Reshaping a nanobody against a TNase-like domain

The target was a TNase-like domain-containing protein from Actinomycetota: MSRPYRRNSHKTVQRLFLLVLVVGGASFSGWWLGEQSSTSTQKWRVTAVIDGDTIEVVRRSQHDIVRLLGVDTPETHHPTKPVGCFGPEASAFSTHYLLGQSVDLEDDVEHRDIYGRRLAYVFLGGRLFNDVLLRHGLARLLVIAPNRAHGRDFLDSELLARHQKRGLWAKCGDE

The binder began as this nanobody: EVQLVESGGGLVQAGGSLRLSCVASGINSDLDYMAWYRQPPGNERDWVATIGLGGTNYADSVKGRFTVSRDNAKNTLYLQMNSLEPEDTATYYCWDLRRQIWGQGTLVTVSS

Predicted structure:
Amino acid sequence: MSRPYRRNSHKTVQRLFLLVLVVGGASFSGWWLGEQSSTSTQKWRVTAVIDGDTIEVVRRSQHDIVRLLGVDTPETHHPTKPVGCFGPEASAFSTHYLLGQSVDLEDDVEHRDIYGRRLAYVFLGGRLFNDVLLRHGLARLLVIAPNRAHGRDFLDSELLARHQKRGLWAKCGDE
Amino acid sequence: EVQLVESGGGLVQAGGSLRLSCVASGINSDLDYMAWYRQPPGNERDWVATIGLGGTNYADSVKGRFTVSRDNAKNTLYLQMNSLEPEDTATYYCWDLRRQIWGQGTLVTVSS
Repeated sequence: MSRPYRRNSHKTVQRLFLLVLVVGGASFSGWWLGEQSSTSTQKWRVTAVIDGDTIEVVRRSQHDIVRLLGVDTPETHHPTKPVGCFGPEASAFSTHYLLGQSVDLEDDVEHRDIYGRRLAYVFLGGRLFNDVLLRHGLARLLVIAPNRAHGRDFLDSELLARHQKRGLWAKCGDE
Repeated sequence: EVQLVESGGGLVQAGGSLRLSCVASGINSDLDYMAWYRQPPGNERDWVATIGLGGTNYADSVKGRFTVSRDNAKNTLYLQMNSLEPEDTATYYCWDLRRQIWGQGTLVTVSS
């Protein structure tokens, strides 16, 4: 059974202060800049991919380490255990598509794991990247209560990748 | 192999300060993604602070009182703890986020 996440204190990501770039000084739209600024300030820039399911993000003066919900990519950095089958491929895939990009983060019920990482669904241009990993056979399903918002869709995506022998489902055992 | 060794814990009065150190040893030890955790007596480990390449983050309970930093030349991670409260009593651990390796811990006791 999946381990439930321990509750951490809620993190208030402070300072909706601006990384909204002032786009240009048209006096015409002072009020509209406030609303557009709010929308722009919700995106996070991916500054590193730590492994296939873990990224570093920055927004304004805020920094976070995000663990992608619902998925588990094979391990790549353990100093004494072998690299997991297809782990480097998953890490390379996430790097290729996410590094340097602006993403939206969607929380579920529990916002942080016991390691203080932010638990989130990652959207790149409206595409749910957590699901993309499953559909390409780059991750296994890992849904842990109470964070179940996309569990059915993720299960369907993993099952399709298994059926189509994608990624780790063609190259790795039934681990 | 890579090892993490914490030090600097001890007994301190409420309102006081301590600085913890975590020395990483072994080949390829880097401090790029590190964190501090603490385990109060009889409880599970709780996250305290994280330092990555893009910045730092803190648990709400310590924000403004604790500061994480690193000195790459000494391969040492620090936790500066100010305005200590009895609730800060715990064994403090450093953790290498990427390698998933724990230190052995250093005990901090804050007396009222």

Let us look first at the site. On the target's strands lay the hydrophobic A48, I50 and I65, along with E56, H63, D64 and R117. Its loops supplied E75, H77, H78 and P79 in one stretch, and I114 and Y115 in another. Numbering runs sequentially along each chain, with no antibody scheme.

All structures and binding changes were computed, and none was confirmed by measurement. Each variant was built on, and compared with, the best design so far, which we will call the template. Substitutions were always in the binder.

1. We begin with Y33I in CDR1 and G54A in CDR2. The starting nanobody could not be placed reliably on the target, so neither old residue had known partners. With these substitutions, binding was predicted to be poorer, and the template stayed. The variant could not be placed either, leaving no contacts to explain the decline.

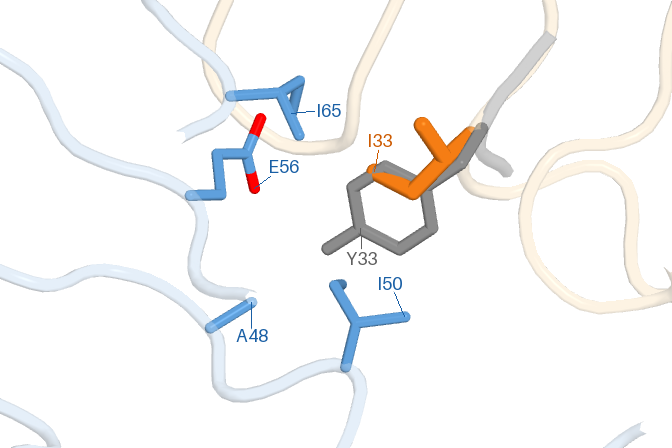
Y33I is shown near target A48, I50, E56 and I65, with the old side chain gray, the new one orange and target residues blue. Throughout, dashed lines are the polar contacts of just the one model drawn; some don't hold up in repeat predictions, and the text doesn't count them.

2. Next came L53Q in CDR2 and R99W in CDR3, again at positions without assignable contacts. The computed call was weaker binding, and both were discarded. One substitution added polarity and the other traded a charge for a large ring, but without a dependable pose the cause remained open.

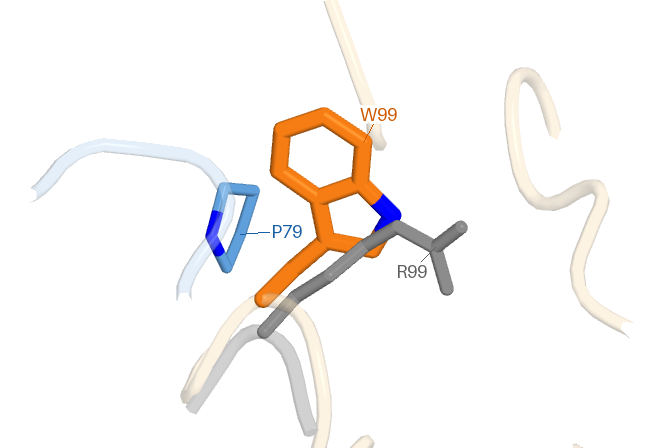
R99W is shown beside target P79.

3. D30N and Y33F removed a charge and a hydroxyl from CDR1 of the still unplaced nanobody. Predicted affinity improved, and this variant became the template. A defined pose now emerged, with F33 resting against target A48, I50 and E56, while N30 made no lasting contact. A phenyl ring plausibly suited that largely hydrophobic patch, although neutralizing position 30 may also have helped.

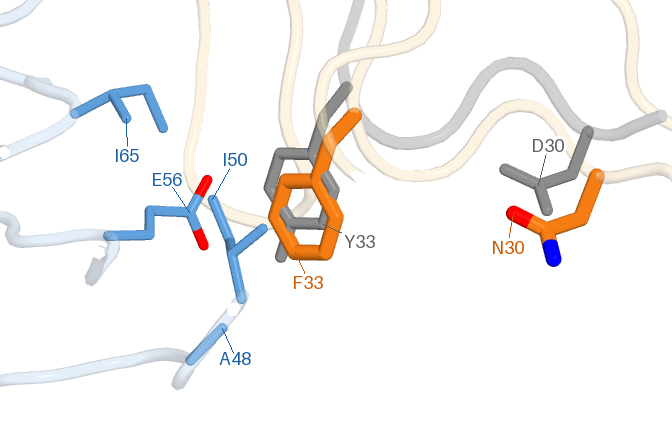
Y33F and D30N are shown with target A48, I50, E56 and I65.

4. This variant combined N57A and R98P. In CDR2, N57 had hydrogen-bonded to the backbone of target H63, while R98 had lain against target I50 and H77. The pair was dropped, with binding expected to be far worse. No reliable pose remained. Alanine lacks a hydrogen-bonding side chain, and proline both shortens the reach and constrains the loop, so either could have been responsible.

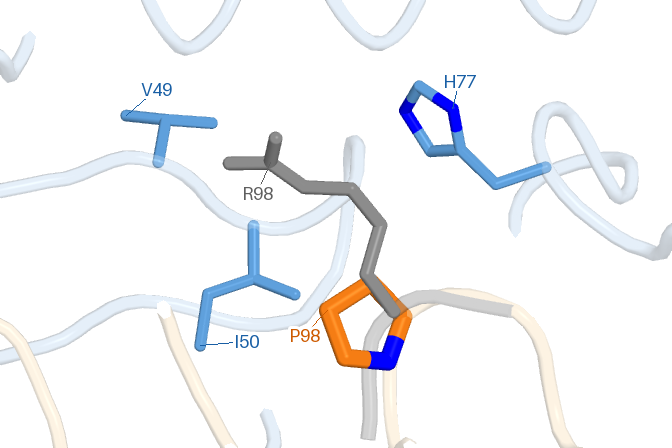
R98P is shown with target V49, I50 and H77.

5. Now consider F33I with G54E. F33 had covered target A48, I50 and E56, and the backbone of G54 had hydrogen-bonded to that same E56. With both changes, binding was predicted to be much poorer, and the template stood. The placement became uncertain. Branched isoleucine may have fitted less well than a flat ring, and the new glutamate may have repelled target E56.

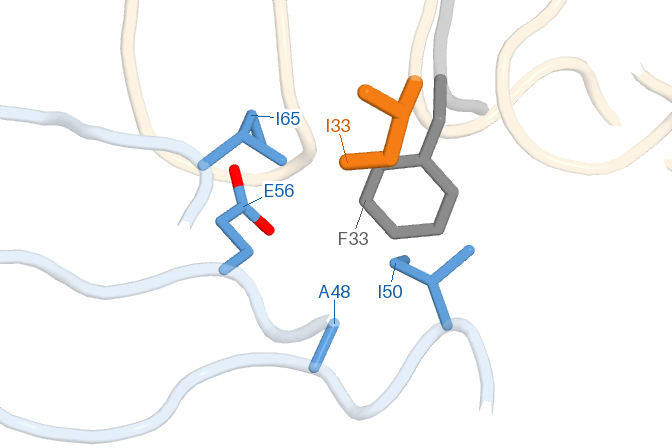
F33I is shown with target A48, I50, E56 and I65.

6. F33Y restored the hydroxyl to the ring over target A48, I50 and E56, while N57K replaced the partner of target H63's backbone. The computed verdict was greatly weakened binding, so neither was kept. No new contacts could be trusted. Perhaps the hydroxyl was awkward in this arrangement, or the longer, charged lysine could not reproduce asparagine's bond.

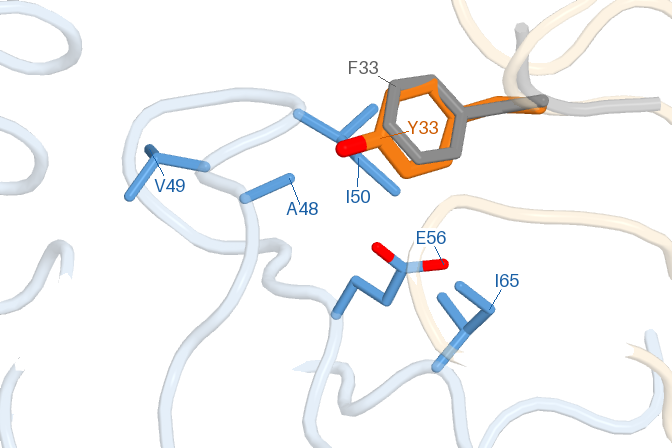
F33Y is shown with target A48, V49, I50, E56 and I65.

7. Here F33Y came with R99Y. F33 had sat on the strand patch around target I50, whereas R99 had only grazed target H77, H78 and P79. Predicted affinity declined steeply, and the template was retained. The pose was again unresolved. Sharing F33Y with the previous variant cast suspicion on the hydroxyl in this template, but each companion substitution could have done its own damage.

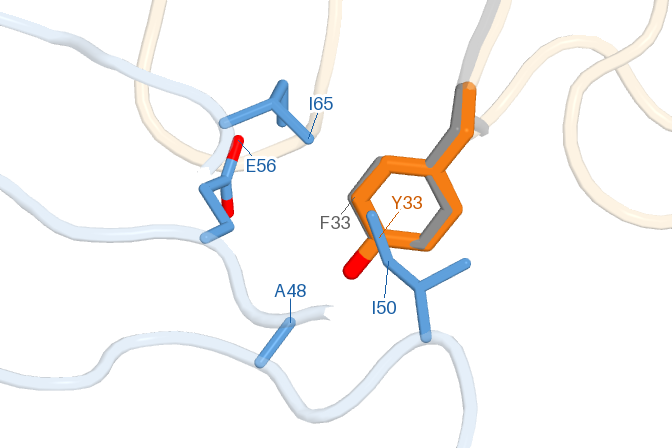
F33Y is shown against target A48, I50, E56 and I65.

8. R99L and Q100L placed neighboring leucines in CDR3. R99 had brushed target H77, H78 and P79, and Q100 had just reached target E75 and H78. The variant was set aside as a weaker predicted binder. It had no dependable placement, and one reading is that these mostly polar loop residues offered little to hydrocarbon side chains.

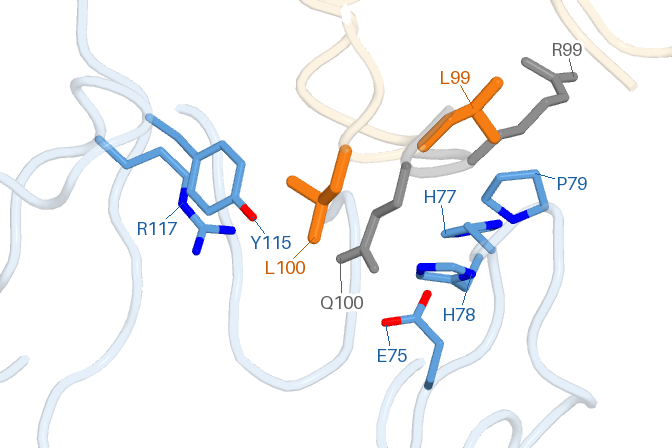
R99L and Q100L are shown with target E75, H77, H78, P79, Y115 and R117.

9. L53F was then paired with R99V. L53 had made a backbone hydrogen bond to target E56, and R99 had skimmed the target's H77 to P79 stretch. Binding was expected to be far poorer, and both were rejected. The binder could no longer be positioned with confidence. Phenylalanine keeps the same backbone groups, so any harm from it probably came through bulk, though losing arginine was another candidate.

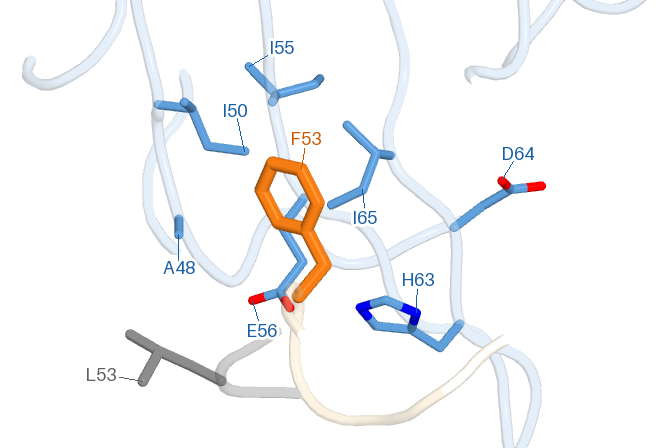
L53F is shown with target A48, I50, E56, H63, D64 and I65.

10. F33Y and L53N changed two residues that met target E56, the first through a ring that also covered A48 and I50, the second through its backbone. The prediction was sharply weakened binding, leaving the template in place. No trustworthy pose was found. Both substitutions added polar groups, which may have been costly to bury near the hydrophobic patch.

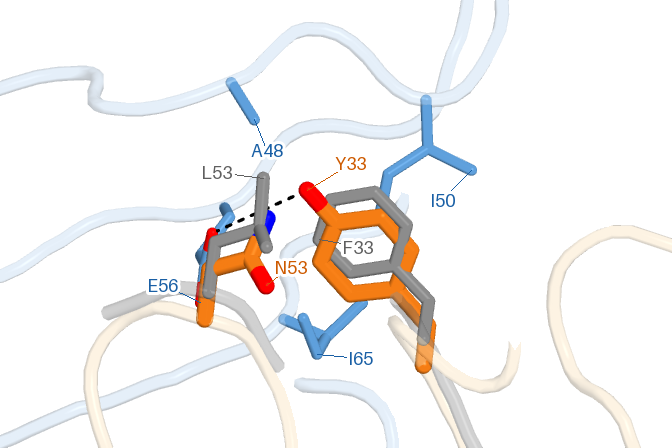
F33Y and L53N are shown with target A48, I50, E56 and I65.

11. Turn now to G54Q and Q100K. G54 had bonded through its backbone to target E56, and Q100 had made only glancing contact with target E75 and H78. Computed affinity rose, and both entered the template. Q54 kept the backbone bond and laid its side chain against target T47, E56 and V58. K100 formed salt bridges with target D51 and E75, and F33 now also reached target I65. Added packing and complementary charge were both plausible causes, and their shares could not be separated.

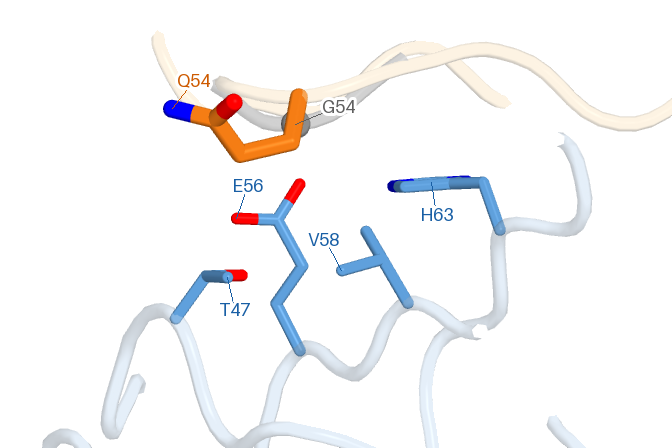
G54Q is shown with target T47, E56, V58 and H63.

12. This variant carried F33L, T56I and K100Y. F33 had contacted target A48, I50, E56 and I65, T56 had grazed target H63, and K100 had paired with target D51 and E75. It was dropped, with far worse modelled binding. The pose became indeterminate. Giving up the aromatic ring at 33 or the charge at 100 seemed the likeliest cause, though T56I could not be cleared.

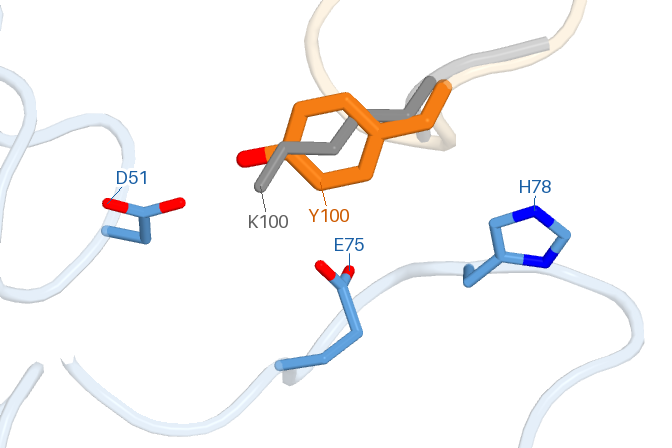
K100Y is shown with target D51, E75 and H78.

13. F33Y was next combined with N57V. F33 had covered target A48, I50, E56 and I65, and N57 had hydrogen-bonded to target H63, including its backbone, and to D64. With these substitutions, binding was predicted to be poorer, so the template held. Y33 lay against target I50, E56 and I65 and hydrogen-bonded to E56, while V57 and Q54 leaned on target H63. Elsewhere, binder L97 lost target I65, K100 lost target D51, and W102 lost target Y115. The new contacts apparently did not repay those losses and asparagine's missing bonds.

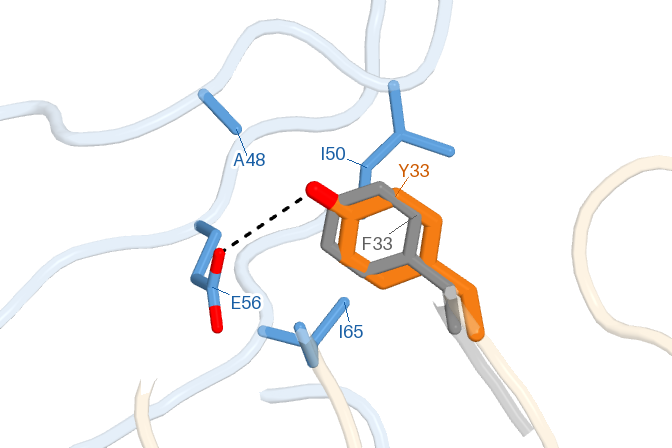
F33Y is shown among target A48, I50, E56 and I65.

14. Then came S29A and G55V. In CDR1, S29 had no persistent partner, and in CDR2, G55 had lightly touched target E56 and H63. The computed call was much weaker binding, and neither was carried forward. No pose was secure enough to explain why. Valine may have crowded this arrangement of CDR2, or serine may have supported the shape of CDR1.

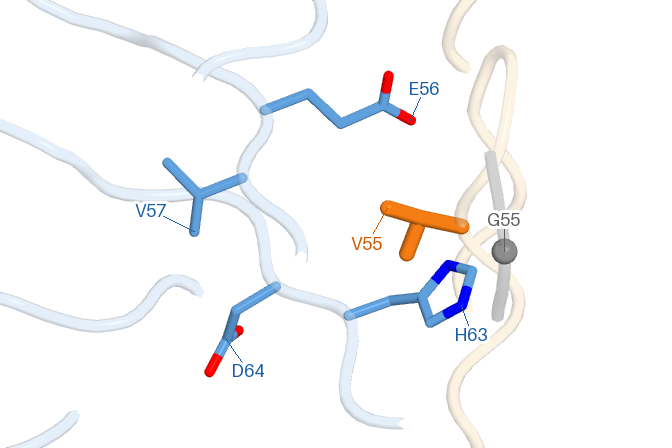
G55V is shown with target E56, V57, H63 and D64.

15. F33Y, G55V and N57V were now made together. F33 had occupied the patch around target I50, G55 had brushed target E56 and H63, and N57 had bonded to target H63 and D64. Predicted affinity improved greatly, and all three joined the template. V55 made a backbone hydrogen bond to target E56 and nestled against E56, H63, D64 and I65, with V57 also meeting D64 and I65. Y33 touched target I50 and hydrogen-bonded to R117. Binder W47 and T50 gained bonds to the backbone of target Y115, Y37 left Y115 for the backbone of I114, and Q54 lost target T47. Only G55V separated this variant from variant 13, so it made the difference in that background, despite faring badly alongside S29A. The likely lesson is that V55 needed suitable neighbors to settle against the strands.

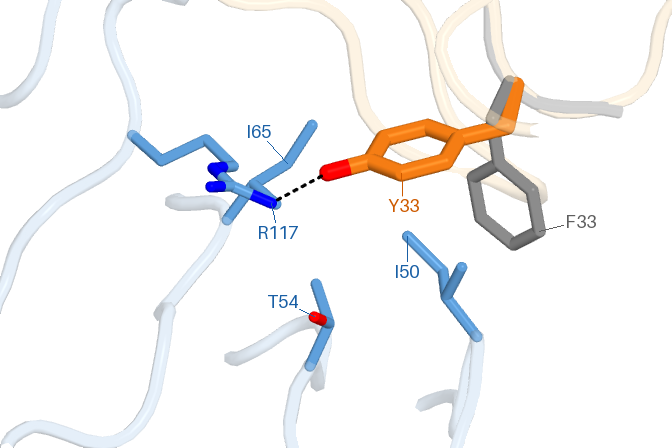
F33Y is shown with target I50, T54, I65 and R117.

16. Y33F, R99H and K100R looked chemically modest. Y33 had contacted target I50 and bonded to R117, R99 had rested on target H78 and P79, and K100 had paired with target E75. The variant was dropped, with binding predicted to be far worse. The pose shifted: F33 kept I50 without the R117 bond, H99 kept only P79, and R100 found no steady partner. Any of these losses could have mattered, and positive charge alone did not preserve the salt bridge.

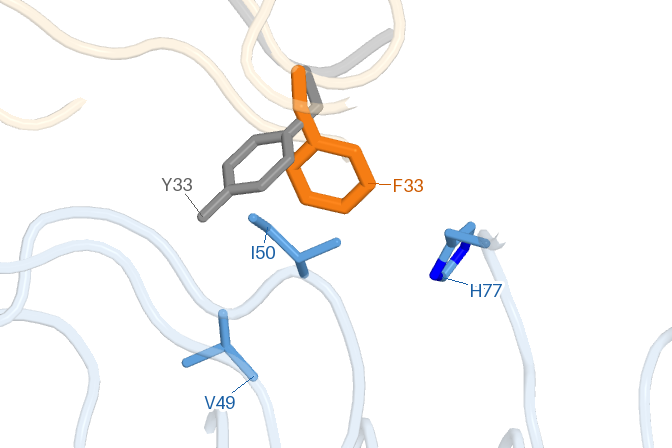
Y33F is shown with target V49, I50 and H77.

The best design overall was variant 15, with this sequence: EVQLVESGGGLVQAGGSLRLSCVASGINSNLDYMAWYRQPPGNERDWVATIGLQVTVYADSVKGRFTVSRDNAKNTLYLQMNSLEPEDTATYYCWDLRRKIWGQGTLVTVSS

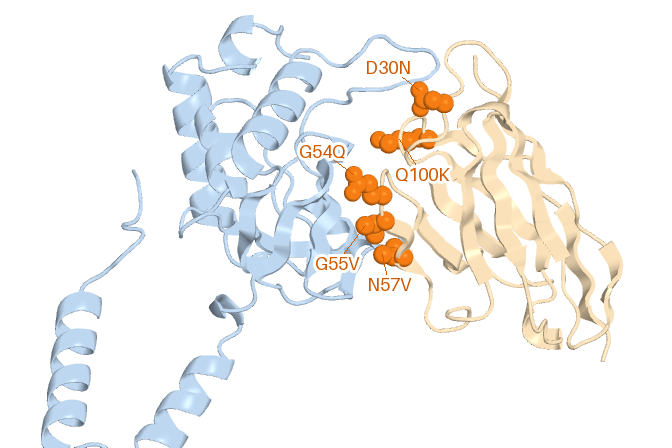
The final complex is shown with the target pale blue, the binder pale orange and side chains that differ from the start as orange spheres.

It carried D30N, G54Q, G55V, N57V and Q100K, with position 33 back at its original tyrosine. Its interface was confidently modelled, and its predicted binding was far better than that of the start.

So what did this target want? On the strands, the predictions favored a CDR2 whose backbone at 53 to 55 hydrogen-bonded to target E56. Around those bonds, they favored leucine at 53 over target A48 and I50, neutral glutamine at 54, and compact valines together at 55 and 57 against target D64 and I65. Position 33 did best as an aromatic: phenylalanine with the earlier CDR2, and tyrosine, reaching target R117, once both valines were present.

On the loops, the favored design surrounded target Y115 with binder W47, T50, W95 and L97, while Y37 bonded to the backbone of target I114. It kept R98 against target I50 and H77, R99 against H78 and P79, and a lysine at 100 opposite E75.

The predictions disfavored variants with an aliphatic residue at 33, an acid at 54, proline at 98, or replacements for L53, R99 or K100. Those warnings all came from combined substitutions, and as position 55 showed, a side chain that fared poorly in one setting could be favored in another.